Tuning a nanobody against a gammaproteobacterial NTP-binding protein

The starting design was a nanobody of 113 residues, modelled against an NTP-binding protein from Gammaproteobacteria, or possibly just one domain of it.

The target: MSASSLERGLASLAADESGVLRFSGKVIGPEVVQLRADGEKALARCQERRCEIDLAGVENANSMLLSLLLCWQRFAAEKGVDLRFSGANERLVALATMSRVSGHLPGLASL

The starting nanobody: QVQLVESGGGLVQPGRSLRLSCAASGYNIRYAIMAWYRQAPGKQRELVASISSSGSTKYADSVKGRFTISRDNGKNTVYLQMNSLKPEDTAVYYCNVYLFDYWGQGTQVTVSS

The two are predicted to dock like this:
Amino acid sequence: MSASSLERGLASLAADESGVLRFSGKVIGPEVVQLRADGEKALARCQERRCEIDLAGVENANSMLLSLLLCWQRFAAEKGVDLRFSGANERLVALATMSRVSGHLPGLASL
Amino acid sequence: QVQLVESGGGLVQPGRSLRLSCAASGYNIRYAIMAWYRQAPGKQRELVASISSSGSTKYADSVKGRFTISRDNGKNTVYLQMNSLKPEDTAVYYCNVYLFDYWGQGTQVTVSS
Repeated sequence: MSASSLERGLASLAADESGVLRFSGKVIGPEVVQLRADGEKALARCQERRCEIDLAGVENANSMLLSLLLCWQRFAAEKGVDLRFSGANERLVALATMSRVSGHLPGLASL
Repeated sequence: QVQLVESGGGLVQPGRSLRLSCAASGYNIRYAIMAWYRQAPGKQRELVASISSSGSTKYADSVKGRFTISRDNGKNTVYLQMNSLKPEDTAVYYCNVYLFDYWGQGTQVTVSS
């Protein structure tokens, strides 16, 4: 398999025209520091103090991803930003439930 | 690691054309707003063009009608077609992912007789 195929699966965060942050790909580990910084930058620039992170494109679920979402939620709270998540896959929702943190991630279990 | 690599710059005469490319690796541009900036010596970096994930485009007044931004998500690449080049277009051109600090190394465009 080419390096291009693996790189297409890497997790990333993108802002769309509506201000929704689309999170997509796989969270492996080395990219988490940059992802955290990207999300914090976007949250600091959030218009009207509301922001959504759409997780529909996320391809895995692990504790690194869960920790990242919690870090973003903590940062948003510090900045007075109402952060909500959407589109989480079933495995991520289950992991958040097992870790007893689903209540700290508004919108995670919503359809 | 996120990398943006610009290419296609060079020395050209006024009235000629160039096509710049920005190849991304470690970052999927499909959902992002992508932009071209330029910086001439001694001047501030300025926005030249941007393109949304849906294909909507915006241009600086100084390049409107002459430059066209486009994207090819399958190649993870953004383009800037620069027609009717003027000496005032001389600058280093940078590719950028909107809102984030992902920048390329730049490609030099020099328009001179």

Numbering runs sequentially along each chain, with no antibody scheme. The nanobody's CDR3 lay between a strand and a helix of the target, with Leu99 and Phe100 touching both and Asp101 and Tyr102 facing the helix. Tyr27 in CDR1 met the same strand, while CDR2 reached the target's Glu17.

Every structure and outcome here is a model's prediction of the interface, and none was measured in a lab. A script chose the mutations, applying each round to the running best.

Round 1 combined S54K and D101S. The binder's Ser54 had hydrogen-bonded to the target's Glu17, and Asp101 had formed a salt bridge with the target's Lys41. Computed binding went down, and the model could not place the variant reliably. Serine cannot replace the acid in a salt bridge, which may explain the drop, but either mutation could be responsible.

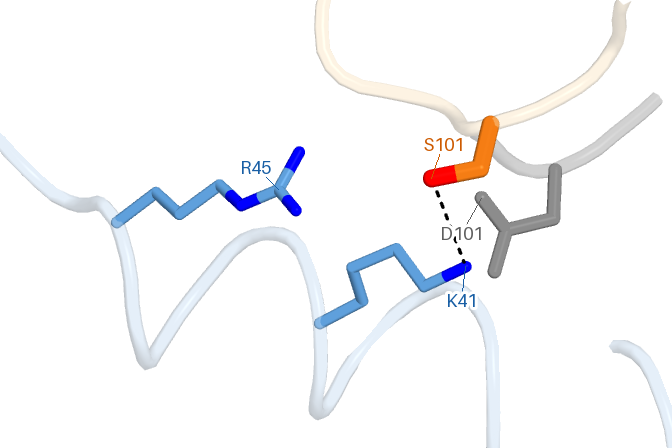
D101S near the target's Lys41 and Arg45, with the old side chain in gray, the new one in orange and target residues in blue. Dashes in these pictures mark polar contacts in a single prediction; the text goes by what most predictions agree on, which may be fewer bonds.

Round 2 tried F100E on a CDR3 ring that rested against the target's Leu13 and Asp38. Computed binding fell sharply, and no dependable pose emerged. Glutamate probably suits neither neighbor, since it covers a leucine poorly and repels an aspartate.

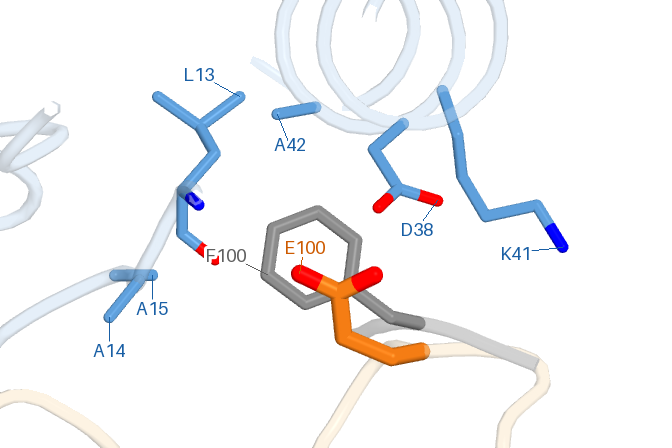
F100E laid onto the earlier pose, with the target's Leu13, Ala15, Asp38 and Ala42.

In round 3, N28L came with S52K. The binder's Asn28 had only grazed the target's Arg8 and Ser12, while Ser52 hydrogen-bonded to Glu17. The pair lowered computed binding and left the placement uncertain. Lysine complements glutamate in charge, but it may be too long for a spot where serine already reached. The leucine's share is unknown.

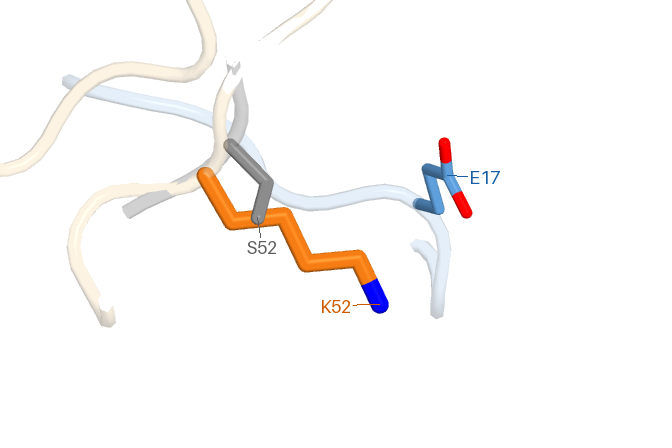
S52K beside the target's Glu17.

Round 4 made L99D, where the leucine touched the target's Ala15, Ala42 and Arg45. There was a large fall in computed binding, with no trustworthy pose. The nearby arginine might have welcomed an acid, but shielding a full charge from water beside the alanines likely cost more than it returned.

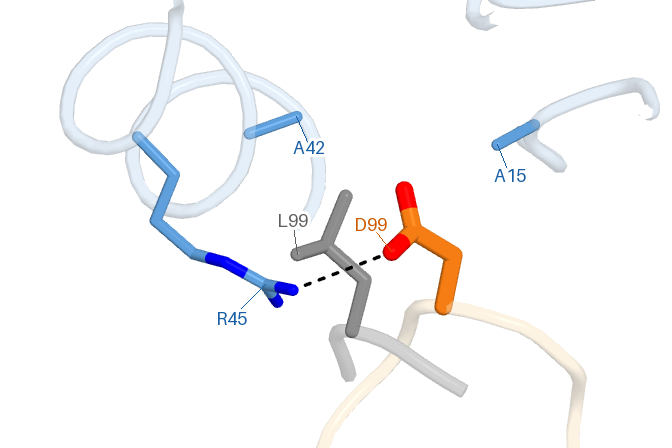
L99D with the target's Ala15, Ala42 and Arg45.

Y102L was round 5. The tyrosine lay along Gln34 and Asp38 on the target's helix and hydrogen-bonded to the aspartate. Computed binding went far down, and the complex became uncertain. Leucine has neither a flat ring nor a hydroxyl, so it presumably could not serve this polar stretch of helix.

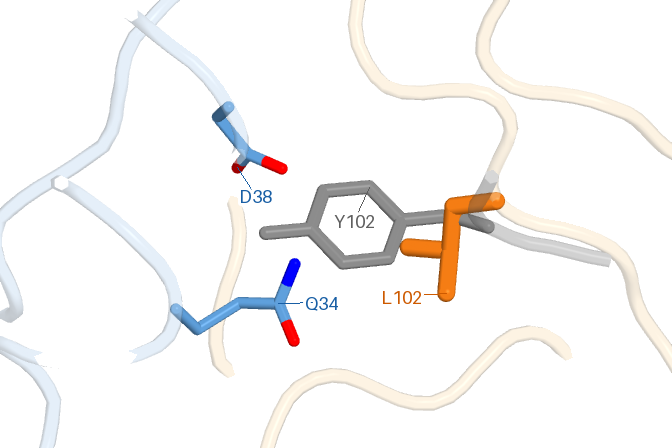
Y102L laid onto the earlier pose, facing the target's Gln34 and Asp38.

Round 6 paired S54Y with F100D, replacing the serine bonded to the target's Glu17 and the ring against its Leu13 and Asp38. Computed binding dropped steeply, without a settled pose. An acid at position 100 echoes round 2 and could be explanation enough, though the bulky tyrosine may have contributed.

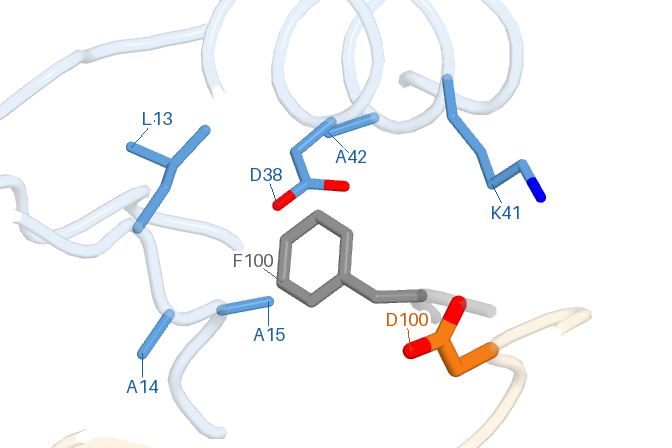
F100D laid onto the earlier pose, among the target's Leu13, Ala15, Asp38 and Ala42.

Round 7 removed the hydroxyls from CDR1's tyrosines with Y27F and Y31F. Tyr27 had leaned on the target's Ser12 and hydrogen-bonded to the backbone of Leu13, and Tyr31 had touched Arg22. Down went computed binding, by a wide margin, and the model found no convincing arrangement. The missing bond to Leu13 is the natural suspect, although the two changes were not separated.

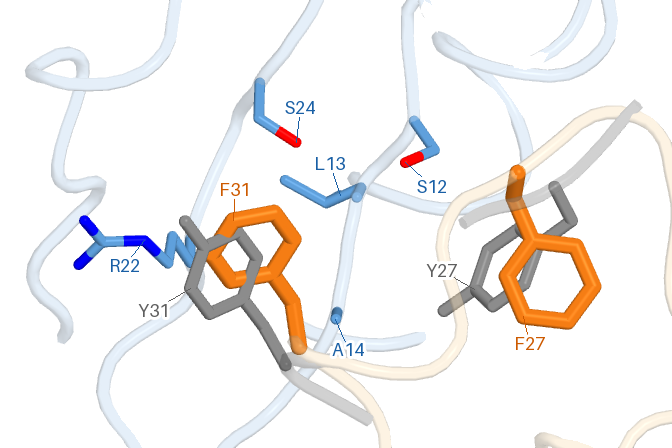
Y27F and Y31F laid onto the earlier pose, near the target's Ser12, Leu13 and Arg22.

Round 8 tested Y98L, at a CDR3 residue with no consistent contact to the target. Computed binding was much lower, and the pose unreliable. The contacts do not explain this. Perhaps the tyrosine helped shape the loop in this design.

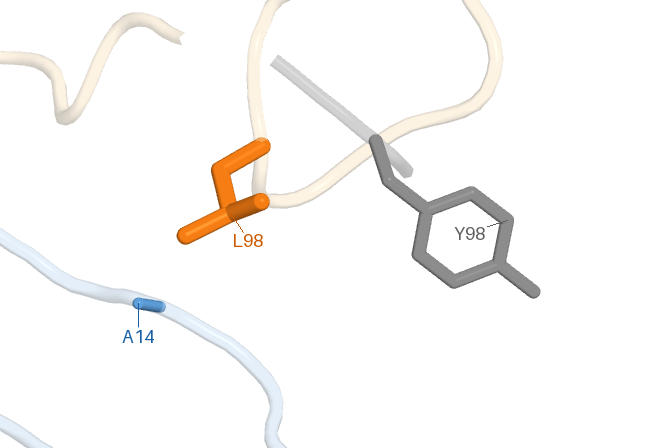
Y98L near the target's Ala14.

Round 9 introduced Y27P, changing just the tyrosine that met the target's Ser12 and Leu13. It took computed binding down a long way, leaving no clear pose. Proline cannot reach out to hydrogen-bond with the strand, and it constrains the backbone, so both the contact and the shape of CDR1 may have suffered.

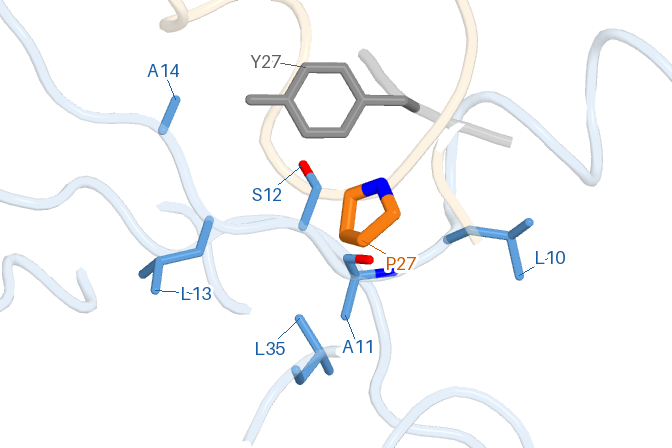
Y27P laid onto the earlier pose, beside the target's Ser12, Leu13 and Ala14.

Round 10 brought Y102T to the tyrosine lying on the target's Gln34 and Asp38. Computed binding declined heavily, and the placement was doubtful. Threonine has a hydroxyl but holds it close to the backbone. Taken with round 5, this suggests that the position needs tyrosine's reach, its ring or both.

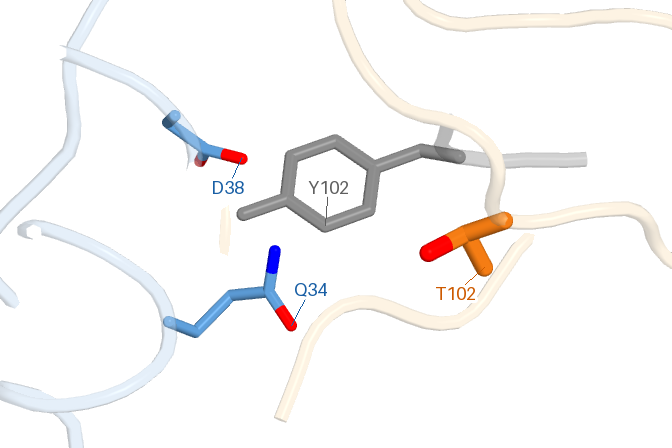
Y102T laid onto the earlier pose, with the target's Gln34 and Asp38.

In round 11, N28T replaced the asparagine that brushed the target's Arg8 and Ser12. Computed binding held about level. The threonine made similarly faint contact with the target's Leu6 and Ser12, so little seems to have been gained or lost. The starting design remained the running best.

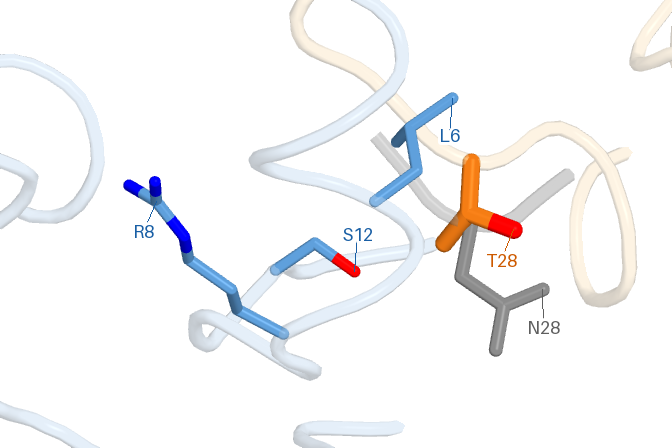
N28T near the target's Leu6, Arg8 and Ser12.

Round 12 put L99N in place of the leucine against the target's Ala15, Ala42 and Arg45. Computed binding went up sharply, and the variant became the running best. Asn99 still touched Ala15, and its backbone hydrogen-bonded to Arg45.

The whole pose shifted too. The binder's Gln1 gained a backbone hydrogen bond to the target's Gln34, and Asn28 bonded to the backbone of the target's Arg8 and Leu10. Meanwhile the binder's Tyr31 left Arg22, and Ser52 let go of Glu17. The gain may owe as much to this reseating as to the local contact. Asparagine is nearly the same shape as the aspartate of round 4, which points to charge as the trouble there.

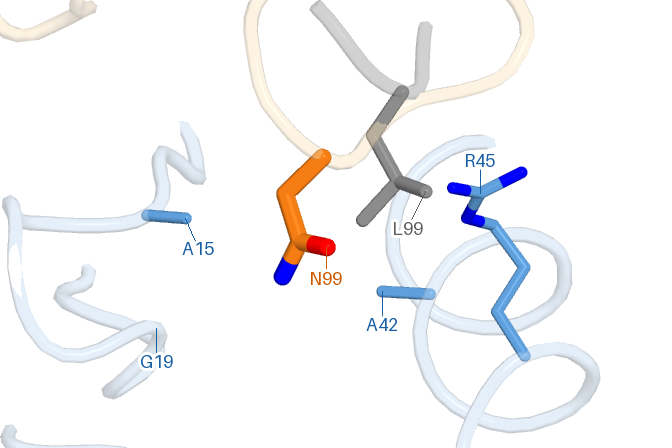
L99N with the target's Ala15, Gly19, Ala42 and Arg45.

Round 13 applied F100M to this design, in which the ring nestled among the target's Leu13, Ala14, Leu21, Asp38 and Ala42. Computed binding sank a long way. Methionine kept only the Asp38 contact, and in CDR1 both Tyr27 and Asn28 lost their hold on the target's Ser12. Being hydrophobic was apparently not enough. A broad, rigid ring seems to fill this space and steady the rest of the interface.

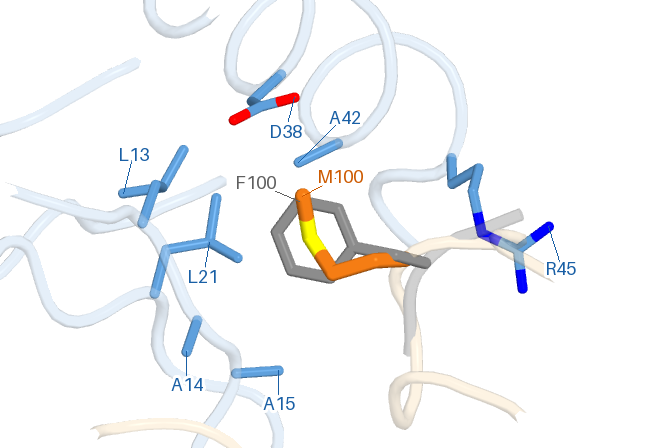
F100M among the target's Leu13, Ala14, Leu21, Asp38 and Ala42.

Round 14 joined N28D with D101N. Asn28 now lay against the target's Arg8 and hydrogen-bonded to the backbone of Arg8 and Leu10, with its own backbone bonded to Ser12. Asp101 only skimmed the target's Lys41 and Arg45. The result was a steep loss of computed binding and no reliable pose. Aspartate cannot donate hydrogen bonds as asparagine does, and position 101 lost its charge near basic residues, so either change is a plausible cause.

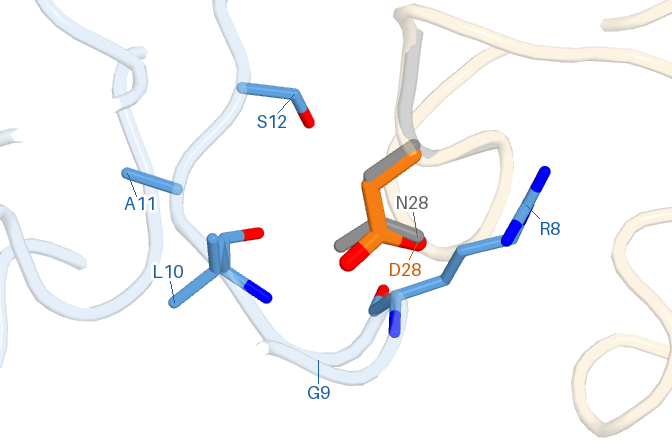
N28D laid onto the earlier pose, along the target's Arg8, Leu10 and Ser12.

Round 15 tried N28I alone, on the same asparagine bonded to the target's Arg8, Leu10 and Ser12. Computed binding hardly moved, and the mutation was not kept. Isoleucine rested on the target's Glu7 and preserved the backbone bond to Ser12. The binder's Arg30 picked up contact with Arg8, including a hydrogen bond to its backbone, while Tyr27 slipped off Ser12. Asparagine's side-chain bonds thus looked replaceable, perhaps because a neighbor compensated.

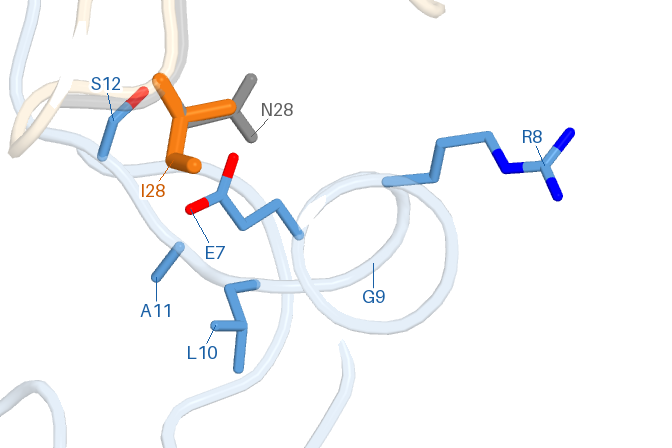
N28I beside the target's Glu7, Arg8, Leu10 and Ser12.

Round 16 combined N28Q and F100V, altering the asparagine along the target's Arg8 to Ser12 and the ring between its Leu13, Leu21 and Ala42. Computed binding plunged, and the model settled on no pose. Since position 28 had tolerated other residues and position 100 had not, the small valine is the likelier cause, though this round cannot prove it.

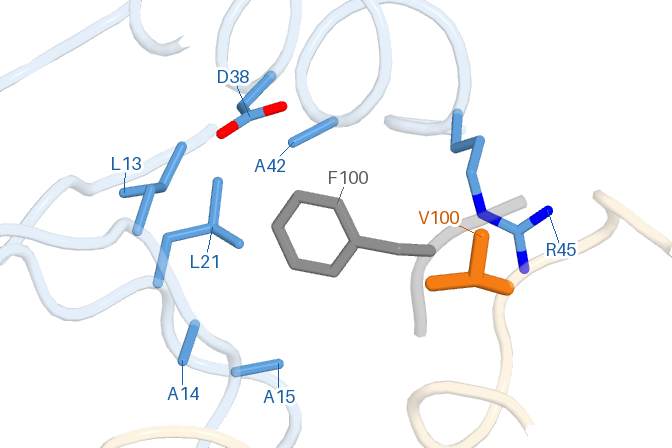
F100V laid onto the earlier pose, with the target's Leu13, Leu21, Asp38 and Ala42.

Round 17 made G26R and Y98L together. The binder's Gly26 had lightly brushed the target's Gln34, and Tyr98 had by now come to rest on Ala15. Computed binding went up, and both mutations joined L99N in the running best. Arg26 hydrogen-bonded through its backbone to the target's Glu7, while Leu98 kept only faint contact with Ala15.

Elsewhere, the binder's Lys58 formed a salt bridge with Glu17, and Asn99 traded its Ala15 contact for hydrogen bonds to the backbone of Asp16 and Glu17. The bonds from Gln1 to Gln34 and from Asn28 to Arg8 disappeared. The smaller leucine may have let Asn99 approach the target's backbone, but neither mutation can be credited alone. Y98L had been very costly in round 8, so its effect appears to depend on the surrounding sequence and pose.

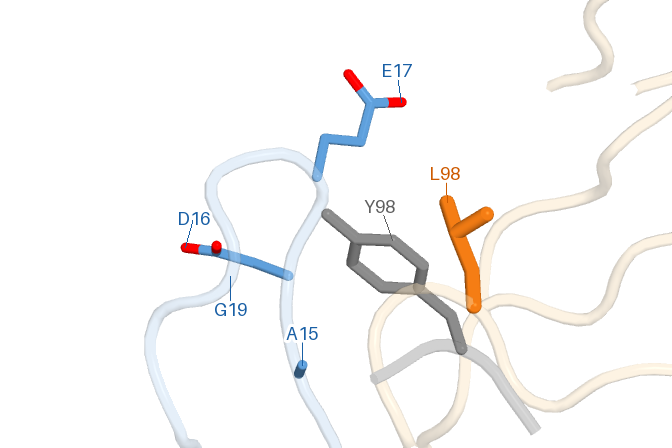
Y98L near the target's Ala15, Asp16, Glu17 and Gly19.

Round 18 tested D101N by itself. In the running best, the aspartate lay against the target's Lys41 and Arg45, salt-bridged to the lysine. Computed binding fell far, and the pose was no longer dependable. Asparagine keeps the size and removes the charge, making this the clearest sign that this basic patch favors an acid.

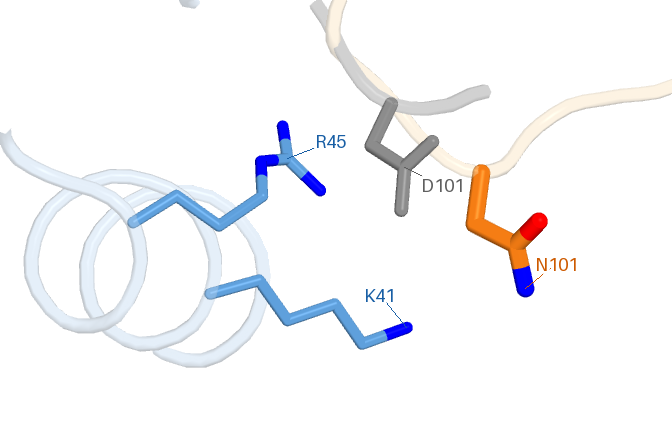
D101N facing the target's Lys41 and Arg45.

Round 19 paired Y27W with D101E. Tyr27 touched the target's Ser12, bonded to the backbone of Leu13 and used its own backbone to bond to Glu7, while Asp101 held the Lys41 salt bridge. Computed binding went down sharply, with no credible placement. Both substitutions keep the general chemistry but add size, so a poor fit at either site could be to blame.

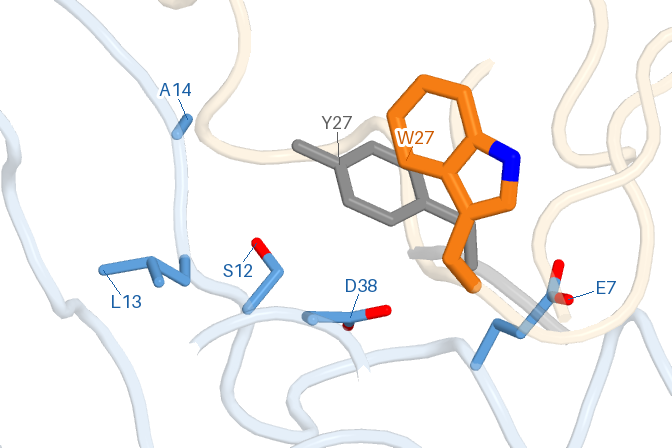
Y27W laid onto the earlier pose, near the target's Glu7, Ser12 and Leu13.

The best design overall was the one from round 17, carrying G26R, Y98L and L99N. Its computed binding was far above that of the start, though the predicted interface was only moderately confident.

The final nanobody: QVQLVESGGGLVQPGRSLRLSCAASRYNIRYAIMAWYRQAPGKQRELVASISSSGSTKYADSVKGRFTISRDNGKNTVYLQMNSLKPEDTAVYYCNVLNFDYWGQGTQVTVSS

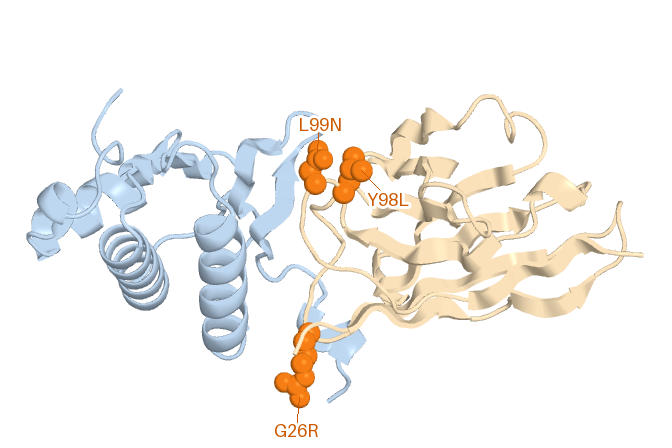
The whole final complex, with the target in pale blue, the binder in pale orange and side chains that differ from the start as orange spheres.

For this target, the predictions favor a binder whose CDR3 spans strand and helix with distinct kinds of side chain. Position 99 prefers a neutral, polar asparagine, able to bond to the backbone of the target's Asp16 and Glu17. Position 100 wants phenylalanine in the hydrophobic patch of Leu13, Ala14, Leu21 and Ala42. Position 101 favors aspartate facing Lys41 and Arg45, and position 102 a tyrosine that reaches Asp38.

Beyond CDR3, the models favor tyrosine at position 27, bonded to the backbone of the target's Leu13. The binder's Arg26, Asn28 and Asn76 gather around the target's Glu7, and Lys58 pairs with Glu17, although only position 28 among these was tested alone, and it accepted threonine and isoleucine. Arg26 and Leu98 are supported only as a pair, alongside Asn99.

The predictions argue against acids at 99 or 100, a non-aromatic residue at 100 or 102, a neutral residue at 101 and proline at 27. They also suggest rechecking a mutation once the pose has shifted, because one that was costly at the start was part of the best design.